# Editing a nanobody against an NADH-flavin reductase, one variant at a time

The target is an NADH-flavin reductase from Actinomycetes, and the sequence used may be a single domain of it.

Target sequence: MHLTLLGATGPTGQLVLQQALKAGHRVTALVRDPARLPQRDEPDVTVVTGDATRTEDLTRAMTGSRAVVSALGAGSARTSDLASRAAQALVPAARATGVQRIVVLSAFGVGDTLRHYTAVPRTFVRLLLQGVFGDKAVADELLRGSGLDVTLVYPTILTKGPYTGTYTVIETPGKKIGGRISRADVADFMLRQVDSEEWSHRTAILTH

The starting binder is a nanobody of 112 residues, numbered sequentially along the chain rather than by an antibody scheme.

Starting binder: EVQLVESGGGLVQAGGSLRLSCVASGIDISDSALAWYRQPPGNERDWVATIVRRYTIYADSVKGRFTVSRDNAKNTLYLQMNSLEPEDTATYYCWDHRSDIWGQGTLVTVSS

In silico complex, binder last:
């Protein structure tokens, strides 16, 4: 199917793109700098140059797509508003293009989920990542309240490990969580959601 | 039908304070994602702050000086602006994220 990918040049976004092409999808990648996208010349990749925080750019990238997959990360520590600004721009762009299916990479520990982390990661987020996680909390609530068909993906600590296929998907944690998950397994889960209703309007916690 | 009406704009001296109001109808602001934007004369509309549920986030240019709050009983969103600078001169708009509805705006002029 035709997908729009945000964050294609980031570490998780690259894995999403690679797996999407292998699965036979066509991908429109919205990127600030096309020269940074290794797949820019692939026949099934369309590059749109633009900014994911601008509705006009998102509208161009989303026209004709069946779903949006966002793997935007907090690249710059100084500007901890990327997720919020992208979410604010995404909803009007989705209305303009008629795209309803949205799969967004966020993080476990955002918002009310922080209390379910074990003590060490919880303390790390509380002391060092408040800006980024606060930004993601706003973005996630904007998307939840949008009326769009949104799946929020909340991975635990991301690693560079291989695809394993042996990860756990949790909606409501019973015990505190302190695990990890490879970016390759996160990408696998996100792509499975583009044509599935299983996690429509839901938040999926991913861990090994 | 969603309607947003801003008020409280006016002329204020640099270093002063002003509180803007945005009265909402057709939505319950306790359940809503709302934002303040501003448009300086001759420029694009700039994001100022967003409130959704208990979370708020501010543009760096206003952080520490501006505070968003709401009064659920009055269905009203507020923007408290302190330590105003001439660069804060703009028409200020309230925006509802879900409906994509804007208010008419209220003009704030900060004199040096």
């Amino acid at each position: 199917m035709h997908l729009t990918l945000l964050g294609a040049t980031g570490p998780t976004g690259q894995l999403v793109l690679q797996q999407a092409l292998k699965a036979g999808h066509r991908v429109t990648a919205l990127v600030r700098d096309p020269a940074r996208l290794p797949q820019r010349d692939e026949p099934d990749v369309t590059v749109v140059t633009g900014d994911a925080t601008r509705t006009e750019d998102l509208t161009r990238a989303m026209t004709g797509s069946r779903a949006v997959v966002s793997a935007l990360g907090a690249g710059s520590a100084r500007t901890s508003d990327l997720a919020s600004r992208a979410a604010q721009a995404l909803v009007p762009a989705a209305r303009a293009t008629g795209v309803q299916r949205i799969v967004v990479l966020s993080a476990f520990g955002v918002g009310d989920t922080l209390r379910h982390y074990t003590a060490v990661p919880r303390t790390f987020v509380r002391l060092l990542l408040q800006g980024v996680f606060g930004d993601k909390a706003v973005a996630d609530e904007l998307l939840r309240g949008s009326g769009l068909d949104v799946t929020l993906v909340y991975p635990t600590i991301l690693t560079k490990g291989p695809y394993t296929g042996t990860y756990t998907v949790i909606e409501t944690p019973g015990k505190k969580i302190g695990g990890r998950i490879s970016r390759a397994d996160v990408a696998d889960f996100m792509l499975r959601q583009v044509d599935s209703e299983e996690w429509s309007h839901r938040t999926a916690i991913l861990t090994h | 039908e969603v309607q947003l009406v801003e008020s409280g704009g006016g002329l204020v001296q640099a270093g002063g304070s002003l509180r803007l109001s945005c009265v909402a109808s057709g939505i319950d602001i306790s359940d809503s994602a709302l934002a303040w934007y501003r448009q300086p004369p001759g420029n694009e509309r700039d994001w100022v702050a967003t409130i959704v549920r208990r979370y708020t986030i501010y543009a760096d240019s206003v952080k520490g000086r501006f505070t968003v709050s709401r009064d659920n009983a009055k269905n009203t969103l507020y923007l408290q602006m302190n330590s105003l600078e001439p660069e804060d001169t703009a028409t200020y708009y309230c925006w509802d994220h879900r409906s994509d509805i804007w208010g008419q705006g209220t003009l704030v002029t900060v004199s040096s």

Every structure here is a computed model, and every verdict on binding is a model's judgment of that predicted interface, not a laboratory measurement.

The site is mostly helical, with a few loop residues at its edges. It mixes a greasy patch (Val91, Pro92, Ala137, Val138, Leu142) with charged residues: Arg54, Arg85 and Arg95 are positive, Asp81, Asp112, Asp135 and Glu141 negative. Gln88 sits among them as a polar partner.

In the starting model, the binder's second CDR loop does much of the work. Its Arg53 and Arg54 form salt bridges with target Glu141 and Asp112, Val52 and Ile57 pack on the greasy patch, and Tyr55 lies against Gly111, Ala137 and Glu141. In the third CDR loop, His97 packs on Gln88, Val91 and Leu142, Arg98 reaches Arg95 and Ser146, and Asp100 touches Pro92. Framework residues Glu44 and Trp47 add a salt bridge to Arg54 and contacts with Asp81, Arg85 and Gln88.

Each variant below is built on the reference, meaning the best design so far, and is compared with it.

1. The first variant is Y55F/S99D. Following this pair of swaps, the binder–target complex shows strongly impaired predicted binding, so the reference stays as it is. Phe55 keeps the tyrosine's packing on target Gly111, Ala137 and Glu141, and residue 99 stays at the margin of Arg95 as either serine or aspartate. The one loss is elsewhere, where binder Ile57 no longer packs on Ser84. These contacts don't account for so large a drop, and the pair can't say which swap matters more.

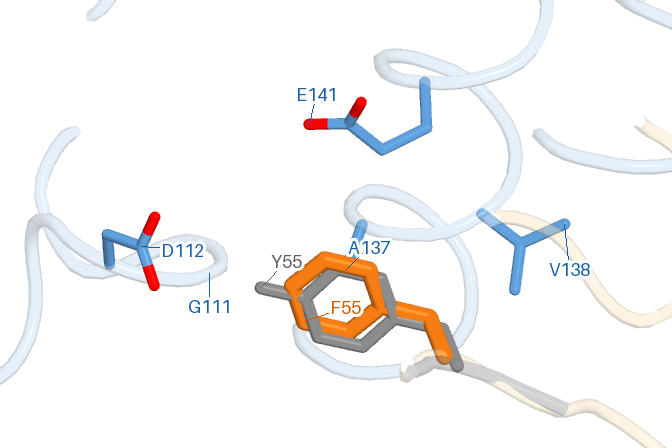
Y55F in close-up, with the old side chain gray, the new one orange and target residues including Gly111, Ala137 and Glu141 blue. These views use one predicted model apiece and draw its polar contacts as dashes; only those that persist from model to model count as bonds in the text.

2. Next comes T50I/R54N, two swaps in the second CDR loop. Under T50I/R54N, binding to the target is predicted to be far worse, and the reference is kept. In the reference, Thr50 hydrogen-bonds to target Gln88 and Arg54 holds a salt bridge with Asp112. The model places neither new side chain reliably. Isoleucine's side chain can't hydrogen-bond and asparagine carries no charge, so both original interactions are probably lost, though their shares can't be separated.

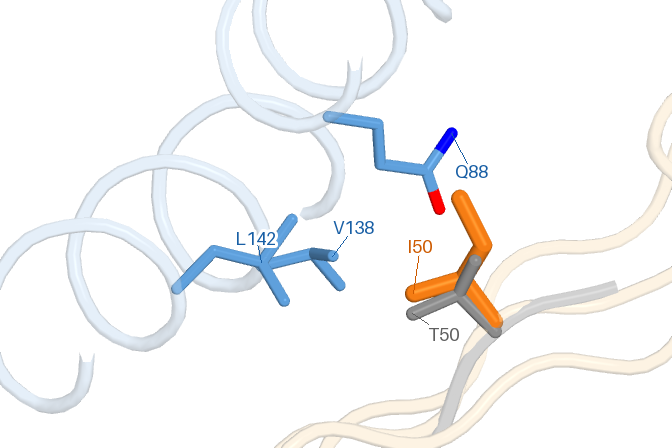
T50I laid onto the earlier design's pose, near target Gln88, Val138 and Leu142.

3. R54T/T56P also works on that loop. Predicted affinity goes down by a wide margin, and the reference is unchanged. Arg54 again starts with its salt bridge to target Asp112, while Thr56 only grazes Val138. The new residues have no dependable placement. Threonine is short and uncharged, so it can't replace the salt bridge, which may explain part of the drop; what the proline adds is unknown.

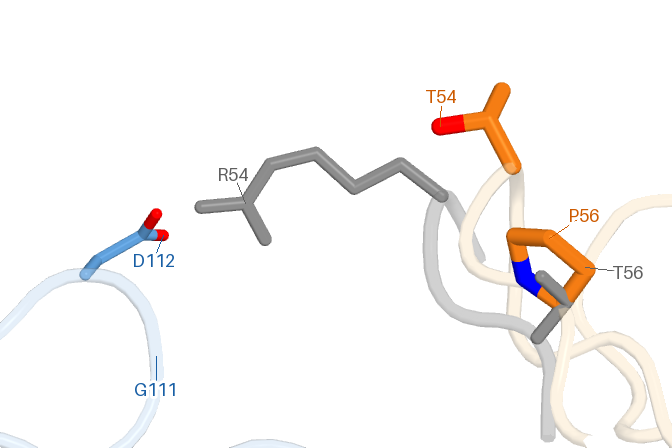
R54T/T56P laid onto the earlier design's pose, near target Gly111 and Asp112.

4. R98S trims a long, charged side chain in the third CDR loop. Following R98S, the complex shows heavily impaired predicted binding, and the arginine stays. The binder's backbone at 98 still hydrogen-bonds to target Arg95, but the packing on Ser146 is gone. Contacts elsewhere go too: Trp47's hydrogen bond to Gln88, Val52's packing on Leu142 and His97's hydrogen bond to the backbone of Ala87. Serine is probably too small to fill the arginine's place.

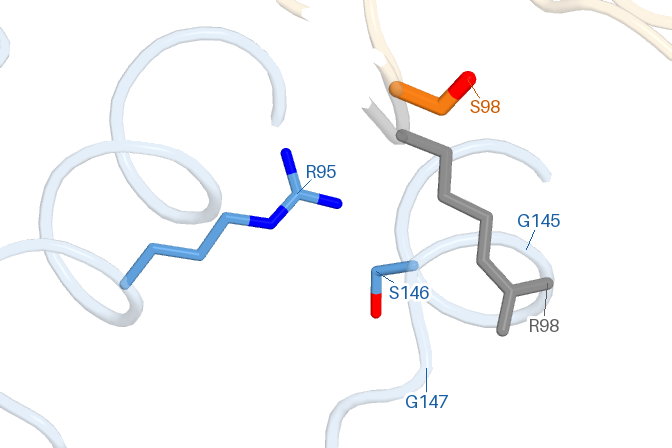
R98S in close-up, with target Arg95, Gly145, Ser146 and Gly147.

5. I57L exchanges one greasy side chain for another of the same size. Under I57L, binding is nonetheless predicted to be far worse, and isoleucine remains in the reference. Ile57 packs on target Asp81, Ser84, Asp135 and Val138. Leu57 makes only marginal contact with the last three and none with Asp81. Since the two residues are equally greasy, the difference likely lies in shape.

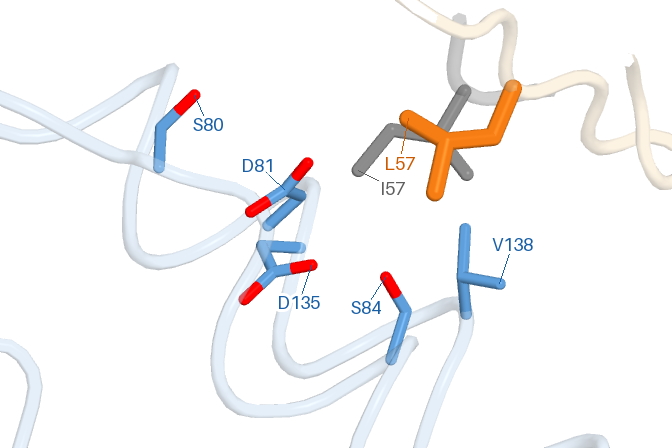
I57L in close-up, with target Ser80, Asp81, Ser84, Asp135 and Val138.

6. Y55N replaces the aromatic ring in the second CDR loop with a small polar group. Predicted affinity falls sharply, and Tyr55 is retained. The tyrosine packs on target Gly111, Ala137 and Glu141, whereas the asparagine can't be positioned with any certainty. It has no ring to cover that surface, which is a plausible reason for the loss.

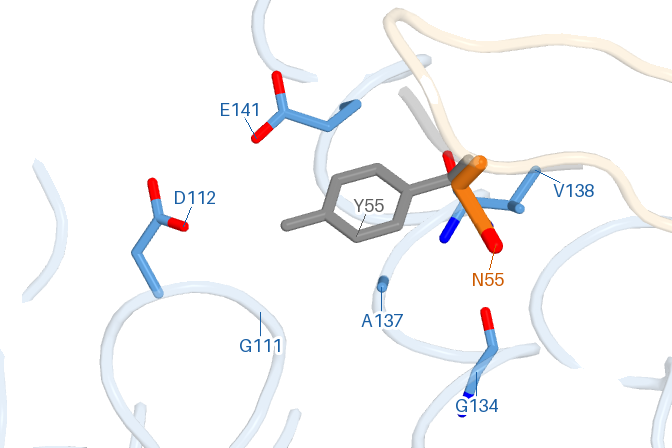
Y55N laid onto the earlier design's pose, near target Gly111, Ala137 and Glu141.

7. R98L keeps bulk at position 98 but removes the charge. Following R98L, the complex shows impaired predicted binding, a plain loss rather than a large one, and the reference stands. Leu98 retains both the backbone hydrogen bond to target Arg95 and the packing on Ser146; the listed loss is Ile57's packing on Ser84. Size alone therefore doesn't seem to be enough here, and the missing charge may matter, although no contact shows how.

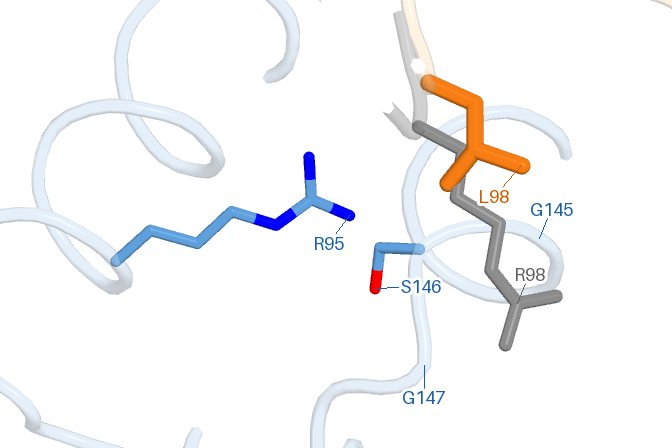
R98L in close-up, with target Arg95, Gly145, Ser146 and Gly147.

8. H97R puts a longer, positively charged side chain in the third CDR loop. Under H97R, binding to the target is predicted to be far worse, so histidine stays for now. His97 packs on target Gln88, Val91 and Leu142 and hydrogen-bonds to the backbone of Ala87. The arginine's position is too uncertain to read contacts from. A charged group is probably a poor match for greasy Val91 and Leu142.

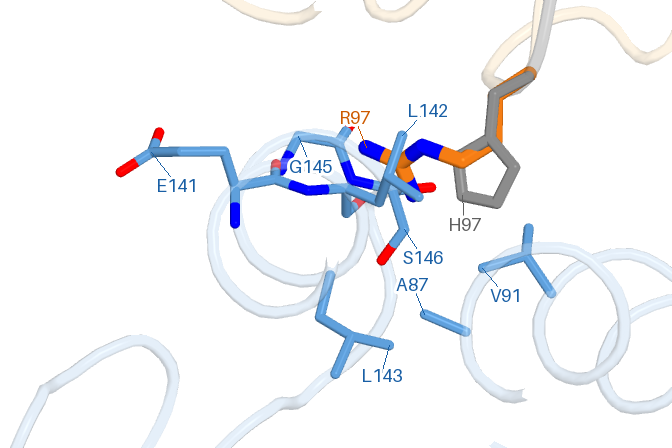
H97R laid onto the earlier design's pose, near target Ala87, Val91 and Leu142.

9. Y55F returns, this time alone. Predicted affinity goes down, plainly but less steeply than for the pair with S99D, and tyrosine is kept. The packing on target Gly111, Ala137 and Glu141 survives intact. The swap removes only the hydroxyl, so that group probably contributes something the listed contacts don't capture. The steeper fall of the pair suggests that S99D doesn't help either.

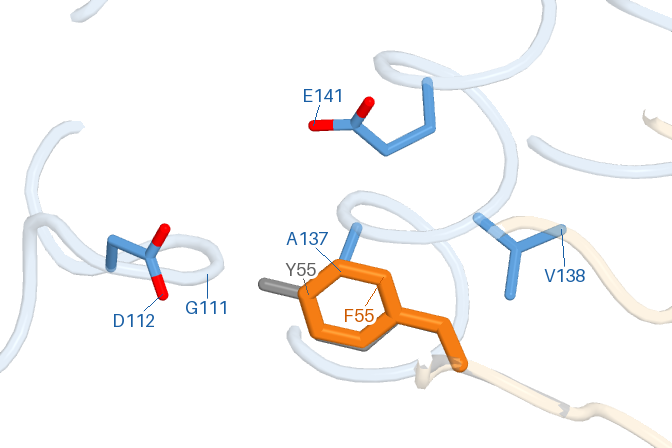
Y55F alone in close-up, with target Gly111, Asp112, Ala137, Val138 and Glu141.

10. V52H/R98Q changes both CDR loops at once. Following V52H/R98Q, the complex shows severely impaired predicted binding, and neither swap is carried forward. Val52 packs on target Val138, Glu141 and Leu142, and Arg98 on Ser146, with its backbone bonded to Arg95. Neither replacement settles into a trustworthy position. Histidine is more polar than valine and suits a greasy patch less well, while glutamine lacks arginine's charge; either could contribute.

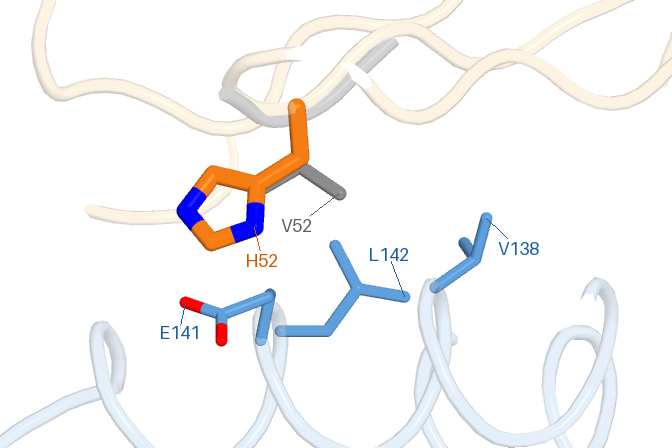
V52H laid onto the earlier design's pose, near target Val138, Glu141 and Leu142.

11. Y55I tests a greasy side chain without a ring. Under Y55I, binding is predicted to be far worse, and Tyr55 holds its place. The tyrosine's packing on target Gly111, Ala137 and Glu141 has no clear successor, because the isoleucine isn't confidently placed. Greasiness alone seems insufficient at this position; an aromatic ring appears to suit it better.

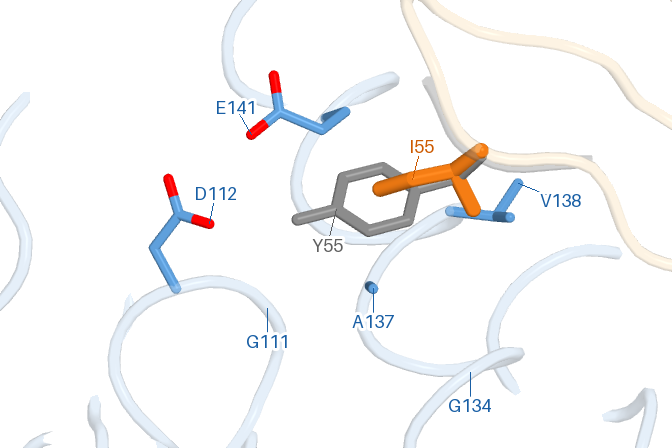
Y55I in close-up, with target Gly111, Asp112, Ala137 and Glu141.

12. R53K swaps one positive side chain for another in the second CDR loop. Predicted affinity goes up, and R53K becomes part of the reference. Lys53 keeps both the packing on target Glu141 and the salt bridge with it. The preserved charge explains why the interaction survives, but nothing in the contacts shows why lysine should do better than arginine.

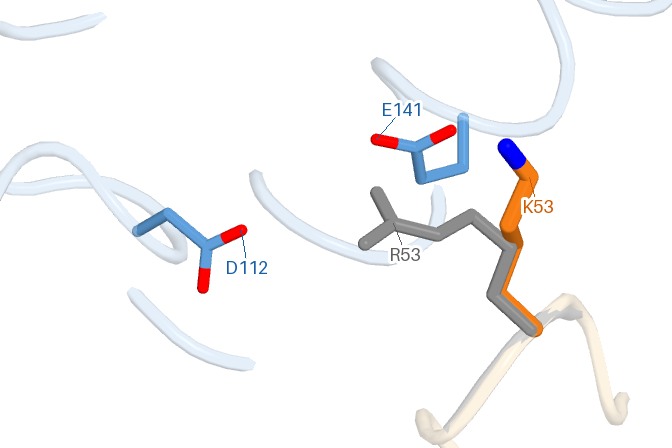
R53K in close-up, with target Asp112 and Glu141.

13. A59Y/D100L is built on the R53K design. Following A59Y/D100L, the complex shows improved predicted binding, and both swaps join the reference. Ala59 has no steady target contact, and Tyr59 only skims Asp81 and Arg85. Asp100 packs on target Pro92, while Leu100 packs on both Pro92 and Arg95. Thr50 gains packing on Leu142, and His97 loses its hydrogen bond to the backbone of Ala87. Leucine's greasy bulk plausibly suits Pro92, but the gain belongs to the pair.

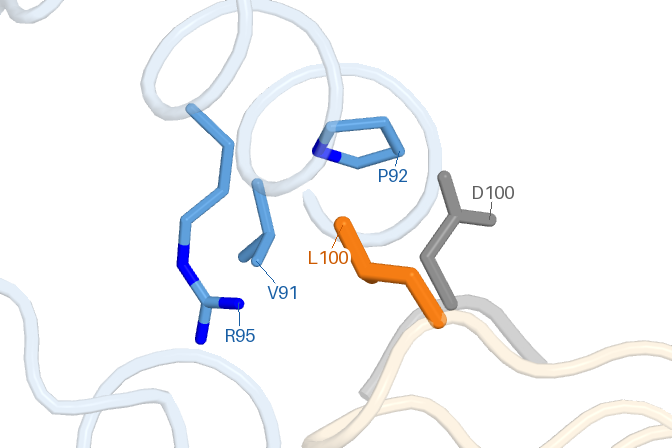
D100L in close-up, with target Val91, Pro92 and Arg95.

14. H97A cuts the histidine back to a methyl group. Under H97A, binding to the target is predicted to be better, and the alanine is carried forward. His97 packs on target Gln88, Val91 and Leu142; Ala97 keeps only Leu142. Around it, Ala33 gains packing on Leu142 and Tyr55 on Gly111, while Thr50 and Val52 lose theirs on Leu142. The smaller side chain may let its neighbors settle differently, though the contact changes run both ways.

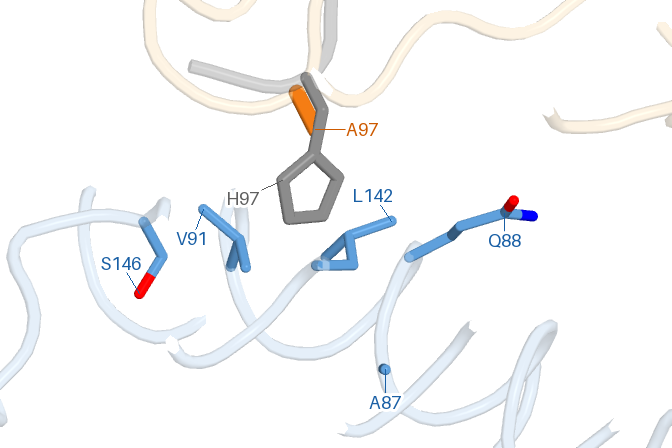
H97A in close-up, with target Ala87, Gln88, Val91, Leu142 and Ser146.

15. Y59F/L100H revisits two positions changed earlier. Predicted affinity goes down, and the reference keeps Tyr59 and Leu100. Phe59 still brushes target Arg85 but no longer Asp81. His100 packs on Arg95 but loses Pro92, while Tyr55 gains packing on Val138. Histidine is more polar than leucine and probably suits the proline less well, but the two swaps aren't separated.

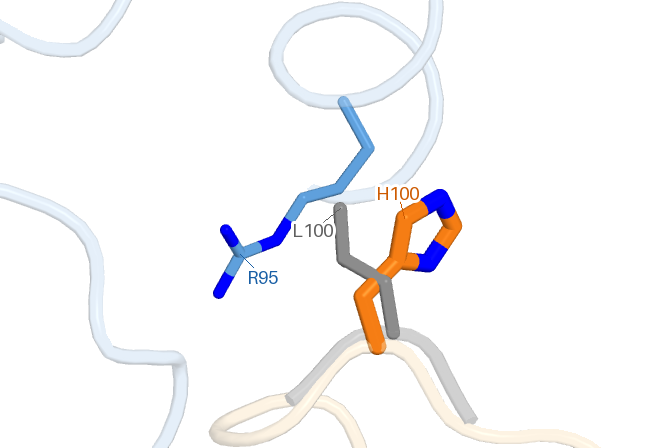
L100H in close-up, with the old binder laid onto the new pose, near target Arg95.

The best design overall is therefore the one from variant 14, which carries R53K, A59Y, H97A and D100L. It is predicted to bind far better than the starting nanobody.

Final binder: EVQLVESGGGLVQAGGSLRLSCVASGIDISDSALAWYRQPPGNERDWVATIVKRYTIYYDSVKGRFTVSRDNAKNTLYLQMNSLEPEDTATYYCWDARSLIWGQGTLVTVSS

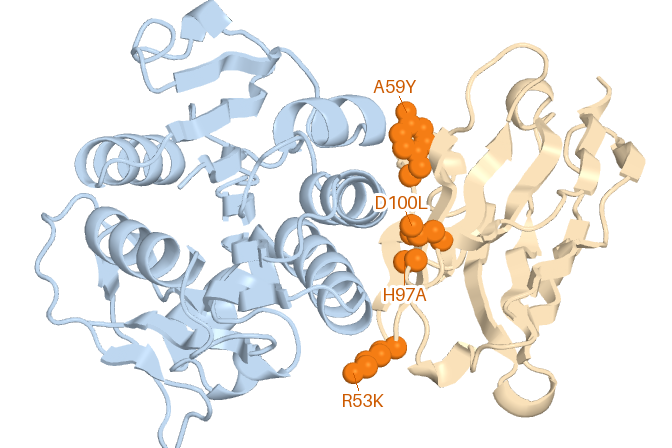
The whole final complex, with the target pale blue, the binder pale orange and the side chains that differ from the start shown as orange spheres.

What does this target want from a binder? In the second CDR loop, the predictions favor a positive side chain at 53 facing Glu141, with lysine ahead of arginine. They also favor keeping Arg54 opposite Asp112, although both of its replacements were tested alongside other swaps. Position 55 calls for tyrosine: phenylalanine costs less than asparagine or isoleucine, so both the ring and the hydroxyl seem to count. Isoleucine fits better than leucine at 57. Thr50 and Val52 look worth keeping, on weaker evidence, since each was changed only as part of a pair.

In the third CDR loop, the predictions favor a small, greasy residue at 97, against Leu142, and advise against a long charged one. Arginine is the best choice seen at 98, where serine and leucine both lose ground. Leucine at 100, beside Pro92 and Arg95, and tyrosine at 59 look favorable as a pair, with their separate shares unknown. Glu44 and Trp47 hold framework contacts throughout the starting and final models, but no variant tests them. The broad caution is to avoid giving up charge opposite the acidic residues, or shape against the greasy patch, even when a replacement looks similar on paper.